# Exploring a minibinder against a DUF47 family protein

The starting design was a helical minibinder of 65 residues, modelled against a DUF47 family protein from a Chlamydiota bacterium.

Target: MRIGGRFGSTVFEPLYEHLCKGKYCSELICKIVDAFAKGNKEKMQKLCDEISETESQADQIKFAIRTSLTKSIFAAVKRNDVLQIVRNQDKICGRAEDVSKLMVIRNTKLPDGCFDTLELLAEKVDYTINALLICCSQLAMIPNSGNDKEFDVSNILNELDLIHDKEEETDNLVQEFTKELLTREKESDPLSIILLLKMARMISEMADEAENAAEGYTLLIRH

Starting design: DIEEAKKKYQEDPTDENYKELADLFEKHGAWKEALDFLGTIKSAVKIAKYLDEIMERLRRHRRRR

Folding the sequences together gives this model.
């Protein structure tokens, strides 16, 4: 499949910059999960504030992308594909902020036996988002890599397809975390269990949004 | 007024009465109290629904700041 021309570089570079904020949020989620498990409220608050700042920076990049698209000569279908990608990527930061706020608003205790699975979930989400970031960085470099040569994006499309497999792994980890919590129901009150499950689901949704963005990139390339 | 709205919900647990209470939690920025109140609700389905509403209100509140 051939991709080239100035429109590719113009579109993929801003999307890459936006996704870098989502990647930073997933790194911060790994850190706040660790602080949460250890009950380190001061570190949790600092990480929550940094996630909120990163979300604000992502929002500014999203706004710039939307403004650029209103002046674009792109076909309507390509414009819509870009808008959908940025919506999905923006939710990565949004979910990270939601999780961090829920963690800091109420002091909910994580049972010790559940710590490893929640950390592994956060790490797998970060790994999934990193896989998308690599694909996006390669797309952003295509116009700078050659002049009039055709660009073969078959490897990038294959890597985008593999993100589905990574997302399935996060779903499995949410199920394992749920099982671990319910095994320990005597150690936690019902409200704490509900909140912990919501936190795990919101972390997993960051990977879901990365997968949805990967599908958007595939559509954008083929259109 | 928050205590009156809590009492009203507890006496008549309708979604309308909860939304009145949620409006007051949001108006006063009482987010911890909003989450803690969910512990008084016996229906897990209602807890999950109201938790989603609290998170949605929190998102909109952040955007207005």
């Amino acid at each position: 499949m051939r991709i080239g021309g100035r429109f590719g570089s113009t579109v993929f570079e801003p999307l890459y910059e936006h996704l870098c904020k989502g990647k930073y949020c997933s790194e911060l989620i790994c850190k706040i999960v660790d602080a949460f498990a250890k009950g380190n409220k001061e570190k949790m608050q600092k990480l929550c504030d940094e996630i909120s700042e990163t979300e604000s920076q992502a929002d500014q990049i999203k706004f710039a992308i939307r403004t650029s698209l209103t002046k674009s000569i792109f076909a309507a279908v390509k414009r819509n594909d870009v808008l959908q990608i940025v919506r999905n990527q923006d939710k990565i930061c949004g979910r990270a902020e939601d999780v961090s706020k829920l963690m800091v608003i109420r002091n909910t205790k994580l049972p010790d036996g559940c710590f490893d699975t929640l950390e592994l979930l956060a790490e797998k989400v970060d790994y999934t988002i990193n896989a998308l970031l690599i694909c996006c960085s390669q797309l952003a470099m295509i116009p700078n890599s050659g002049n009039d040569k055709e660009f073969d994006v078959s490897n990038i499309l294959n890597e985008l397809d593999l993100i589905h497999d990574k997302e399935e792994e996060t779903d499995n980890l949410v199920q394992e975390f749920t099982k671990e919590l319910l095994t320990r129901e005597k150690e936690s009150d019902p409200l704490s269990i509900i909140l912990l499950l919501k936190m795990a689901r919101m972390i997993s949704e960051m990977a879901d949004e990365a997968e949805n963005a990967a599908e958007g990139y595939t559509l954008l390339i083929r259109h | 007024d928050i205590e009156e709205a809590k009492k009203k919900y507890q006496e008549d647990p309708t979604d309308e009465n909860y939304k009145e209470l949620a409006d007051l939690f949001e108006k006063h920025g009482a987010w911890k109290e909003a989450l803690d109140f969910l512990g008084t609700i016996k229906s897990a389905v209602k807890i999950a629904k109201y938790l989603d509403e609290i998170m949605e209100r929190l998102r909109r509140h952040r955007r207005r700041r």

All structures and outcomes here are computational predictions, and none has been tested experimentally.

The binder sat on the target through its third and fourth helices. From helix 3, Trp31, Leu35 and Leu38 covered a hydrophobic surface including the target's Leu102, Ile105 and Leu191, while Asp36 paired with target Arg106. Along helix 4, Ile47, Leu51, Met55 and Leu58 added more packing, and Asp52 paired with target Lys198. Near the binder's tail, Arg59 and Arg62 faced an acidic patch formed by the target's Glu97 and Asp98.

Each mutant was made from the best design so far and compared with it. Only improvements were carried forward.

## 1. L38V

With L38V, predicted binding deteriorated relative to the starting design. Leu38, on helix 3, had rested against the target's Leu191, whereas valine made no lasting contact, probably because it is a carbon shorter. A new salt bridge between binder Arg65 and target Glu55 did not make up the difference.

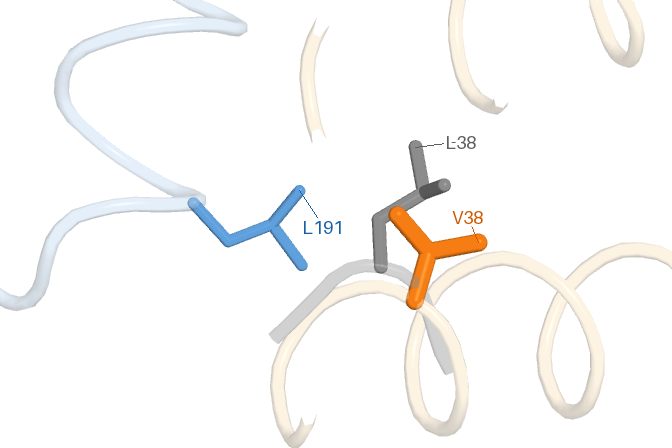
L38V beside target Leu191, with the old side chain in gray, the new one in orange and the target residue in blue. Each close-up shows one of several predicted models, with close polar atoms joined by dashes; the text goes by what most predictions agree on, which may be fewer bonds.

## 2. R59L

Basically, R59L pushed predicted binding sharply downward. Arg59, on helix 4, had packed against target Asp98 and formed a salt bridge with it, despite the nearby positive charge of target Arg95. The mutant could not be placed reliably on the target, plausibly because leucine offers an acidic group neither charge nor hydrogen bonds.

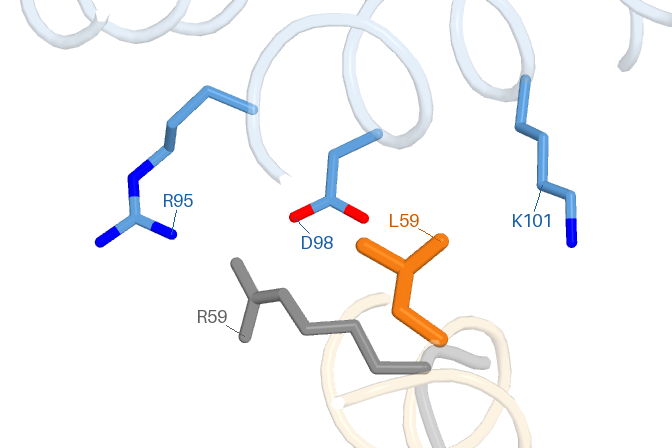
R59L with target Arg95, Asp98 and Lys101.

## 3. R62N

Against the best design so far, R62N was computed to be about equivalent. Arg62, on helix 4, had formed salt bridges with target Glu97 and Asp98, while asparagine only grazed Glu97 and Lys101. Binder Leu38 also lost its packing on target Leu191. The contacts do not explain why these losses cost so little.

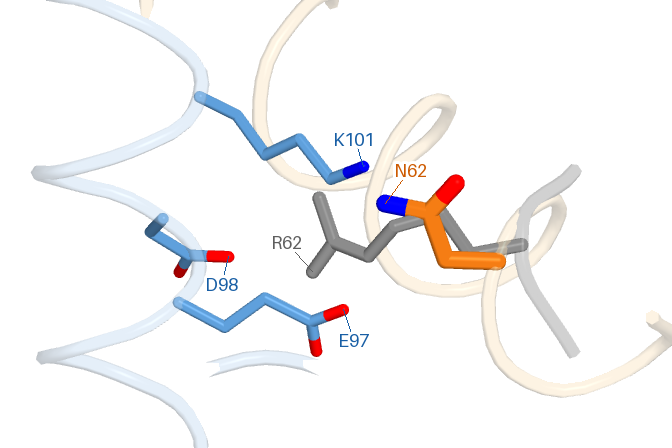
R62N with target Glu97, Asp98 and Lys101.

## 4. K32Y

The K32Y mutant's predicted affinity sank far below that of the best design so far. Lys32, on helix 3, had only brushed target Ile105, yet tyrosine left the binder without a trustworthy docked position. So faint an original contact offers no clear explanation.

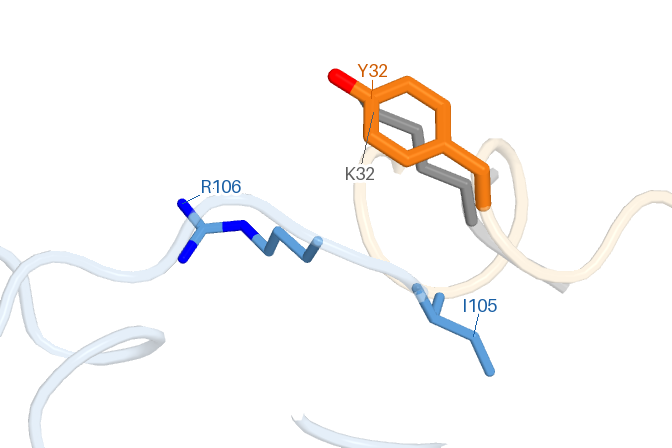
K32Y with target Ile105 and Arg106.

## 5. R59H

When introduced into this binder, R59H impaired modelled binding. Histidine made a hydrogen bond to target Asp98 in place of arginine's salt bridge and packing, and binder Arg62 now lay near the like charge of target Lys101. A shorter, mostly neutral side chain seemed only a partial substitute.

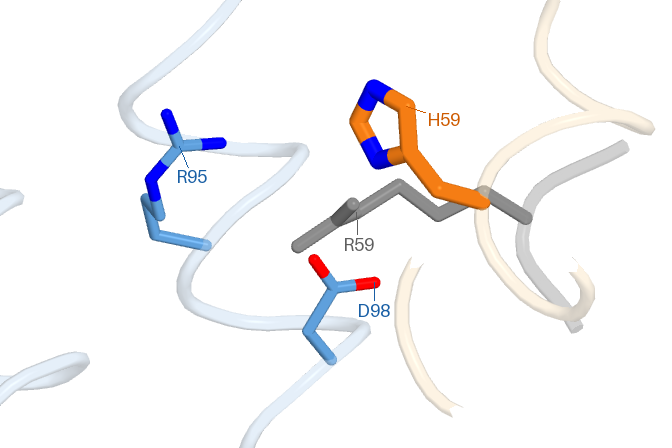
R59H with target Arg95 and Asp98.

## 6. L58K

For L58K, predicted binding deteriorated greatly relative to the best design so far. Leu58, on helix 4, had lain against target Ile105, and no convincing complex emerged with lysine. Putting a charge against that hydrophobic side chain was the likely cost.

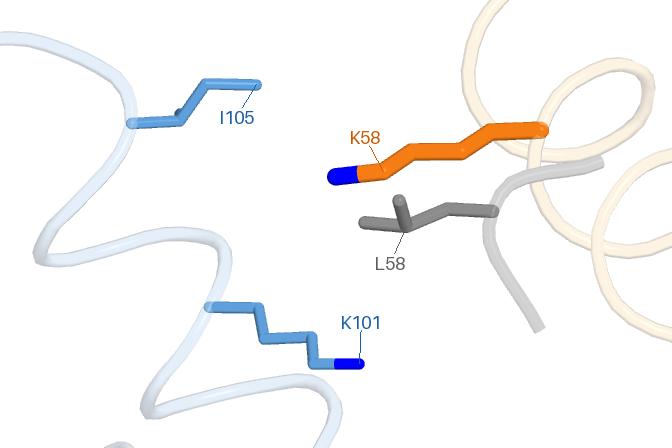
L58K with target Lys101 and Ile105.

## 7. L35A

In short, L35A drove computed binding steeply down. From helix 3, Leu35 had nestled among the target's Leu102, Ile105 and Arg106. With alanine, the binder's placement became uncertain, suggesting that a lone methyl group could not fill that space.

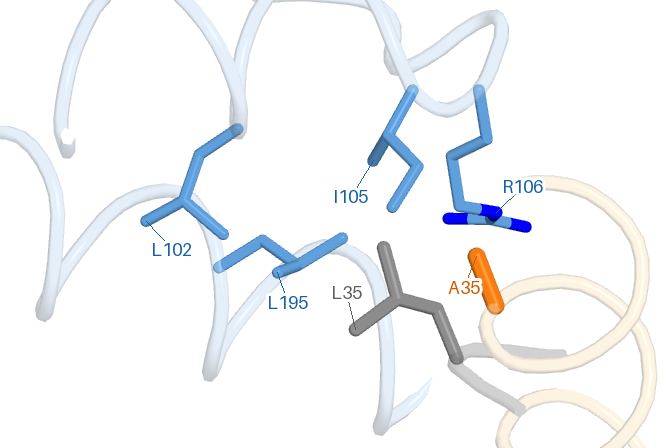
L35A with target Leu102, Ile105, Arg106 and Leu195.

## 8. I47M

Compared with the best design so far, I47M was predicted to bind more strongly. Ile47, on helix 4, had packed against target Ile194. Methionine kept that contact and also reached the target's Pro190 and Leu191, its longer, unbranched chain apparently following the hydrophobic surface more closely. I47M was carried forward.

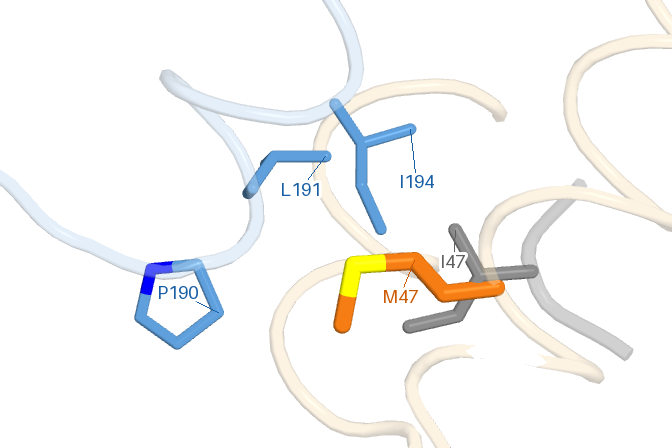
I47M with target Pro190, Leu191 and Ile194.

## 9. M55H

The M55H mutant's expected affinity fell far below that of the I47M design. On helix 4, histidine touched the same target residues as Met55 had (Asp98, Leu102, Lys198 and Met202) and added a hydrogen bond to Lys198. However, binder Leu35 lost its hold on target Leu102. A rigid, polar ring may fit this partly greasy site less well than flexible methionine.

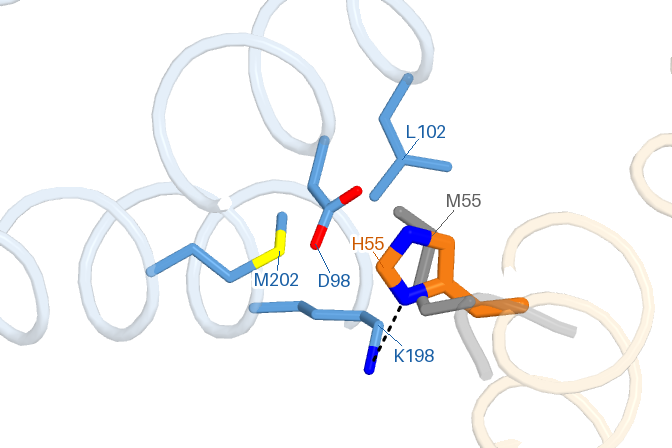
M55H with target Asp98, Leu102, Lys198 and Met202.

## 10. R62Y

Once introduced, R62Y improved predicted binding. Tyrosine gave up arginine's salt bridges, but packed against target Glu97 and Lys101 and hydrogen-bonded to Asp98. Next door, binder Arg63 gained a salt bridge with Glu97 and settled against target Gly94, hydrogen-bonding to its backbone. The benefit may have come from this division of labour, with the ring packing and its neighbour supplying charge. R62Y joined I47M in the best design so far.

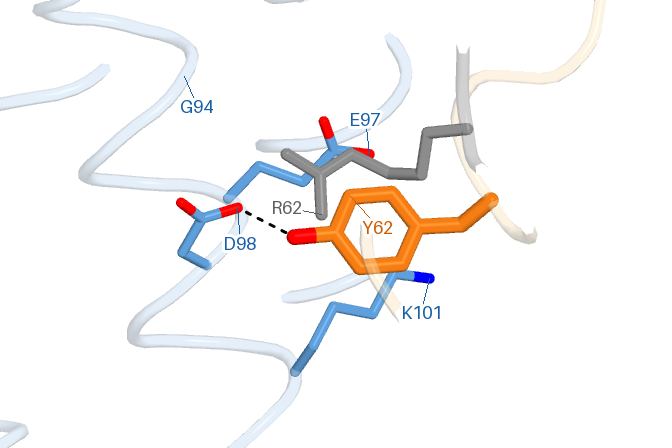
R62Y with target Gly94, Glu97, Asp98 and Lys101.

## 11. A44P

With A44P, modelled binding stayed essentially unchanged. Alanine and proline alike only skimmed target Ile194. Proline often disrupts helices, but its position early in helix 4 may have made it tolerable. Ala44 was retained.

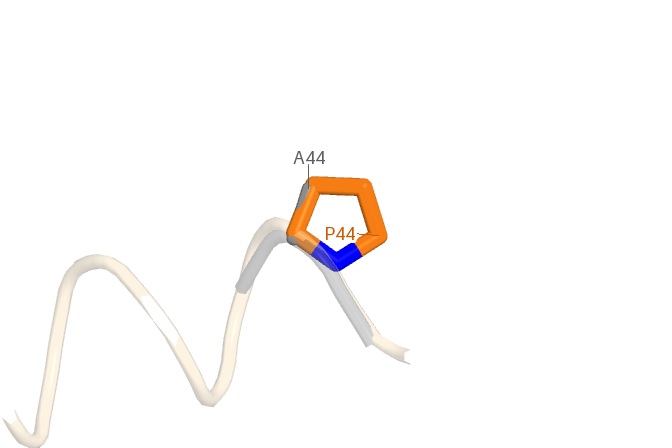
A44P, with no target residue near enough to draw.

## 12. E11A

In effect, E11A moved predicted binding nowhere. This position lay on helix 1, outside the interface, and neither glutamate nor alanine made a persistent contact with the target.

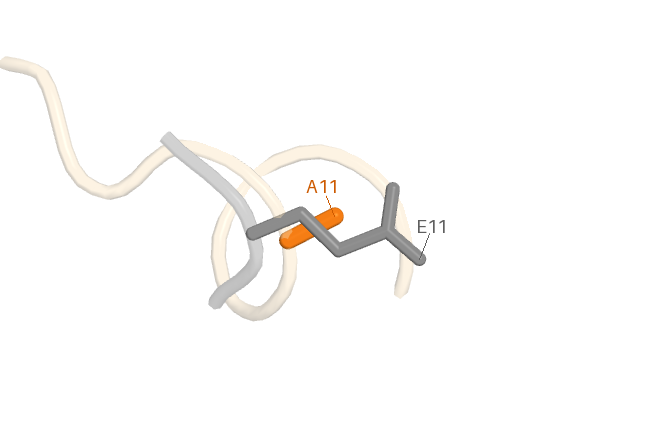
E11A, with no target residue in drawing range.

## 13. R59N

Set against the best design so far, R59N came out far weaker in the predictions. Where Arg59 had held target Asp98, asparagine gave no dependable bound arrangement. Polarity alone apparently could not replace arginine's reach and charge.

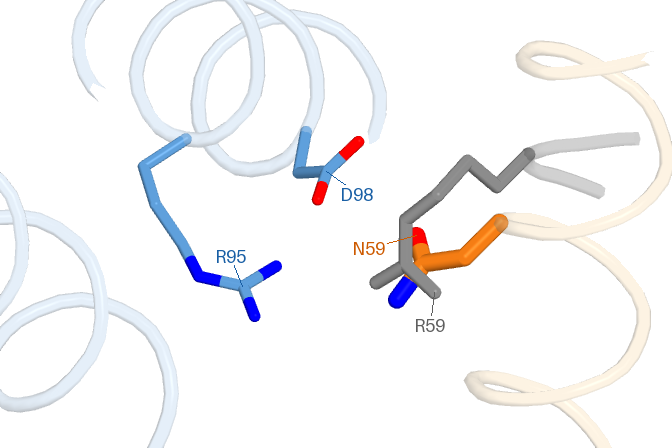
R59N with target Arg95 and Asp98.

## 14. G39I

The G39I mutant's computed affinity dropped far below that of the best design so far. Gly39, on helix 3, had scarcely met target Leu191. Isoleucine packed against it, but binder Met47 lost target Pro190 and Ile194, and binder Leu35 lost target Leu102. The added bulk probably wedged the neighbouring surfaces apart.

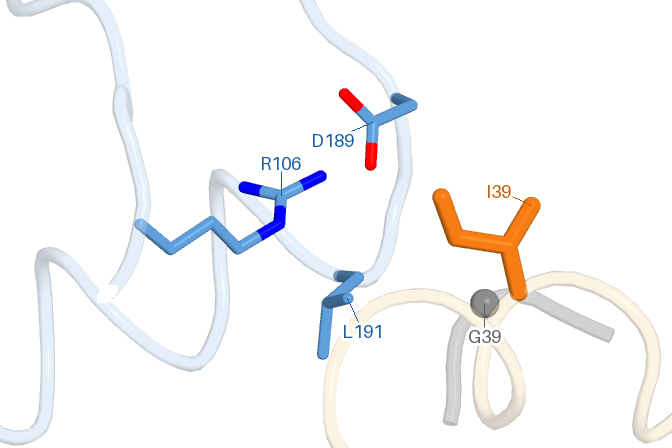
G39I with target Arg106, Asp189 and Leu191.

## 15. R59F

Placed in this binder, R59F severely impaired predicted binding. Phenylalanine packed against target Asp98, Leu102 and Met202, but the salt bridge was gone. The binder's Leu35, Leu38 and Met47 all lost some packing, and its Arg63 came near the positive charge of target Arg95. The ring seemed to disturb the wider interface as well as removing a useful charge.

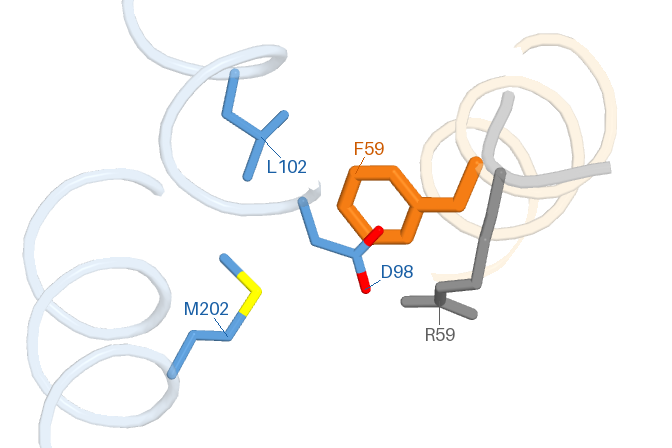
R59F with target Asp98, Leu102 and Met202.

## 16. H28N

For H28N, expected binding remained about level with the best design so far. Neither histidine nor asparagine at this helix 2 position engaged the target in any sustained way.

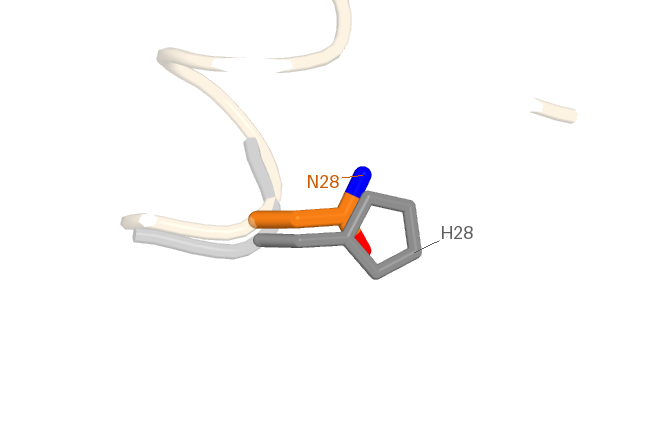
H28N, with no target residue close enough to show.

## 17. Y62F

Put simply, Y62F pushed predicted binding far downward. Removing tyrosine's hydroxyl preserved packing on target Lys101, but cost the hydrogen bond to Asp98 and the contact with Glu97. Binder Arg59 also stopped packing against Asp98. Since arginine and asparagine had both been tolerated earlier, this acidic patch seemed to need a polar group at binder position 62.

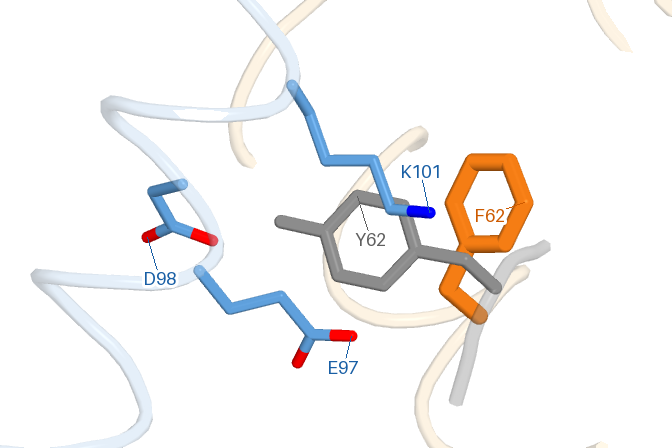
Y62F with target Glu97, Asp98 and Lys101.

## What this target wants from a binder

The best design overall carried I47M and R62Y. It was predicted to bind far better than the starting design, with a confidently modelled interface.

Final design: DIEEAKKKYQEDPTDENYKELADLFEKHGAWKEALDFLGTIKSAVKMAKYLDEIMERLRRHYRRR

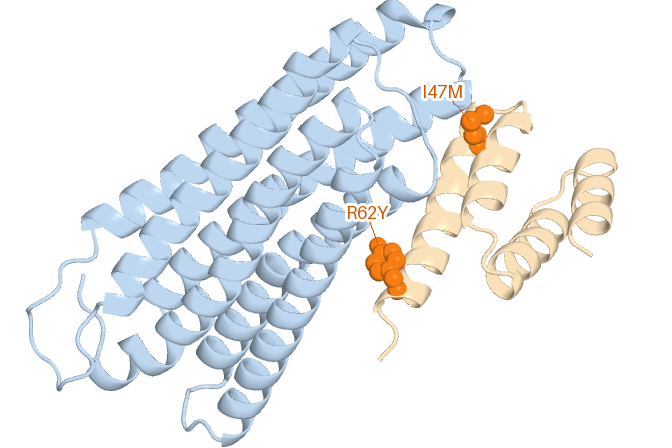
The final complex, with the target in pale blue, the binder in pale orange and the changed side chains, Met47 and Tyr62, as orange spheres.

The predictions favor substantial hydrophobic side chains over the target's Leu102, Ile105 and the surface around Leu191 and Ile194. On the binder, that means leucine at 35, 38 and 58 and flexible methionine at 47 and 55. Binder Trp31 and Leu51 added packing, and Asp36 and Asp52 paired with target Arg106 and Lys198, though none of these was varied.

At the target's Glu97 and Asp98, the predictions favor charge and hydrogen bonding. Arginine beat every replacement tried at binder position 59, and tyrosine did best at 62, supported by Arg63.

They argue against shortening the binder's Leu35 or Leu38, putting histidine at 55 or lysine at 58, stripping the hydroxyl from Tyr62, and adding bulk at the interface's edge, as with tyrosine at 32 or isoleucine at 39. A new contact is best judged together with what happens to its neighbours.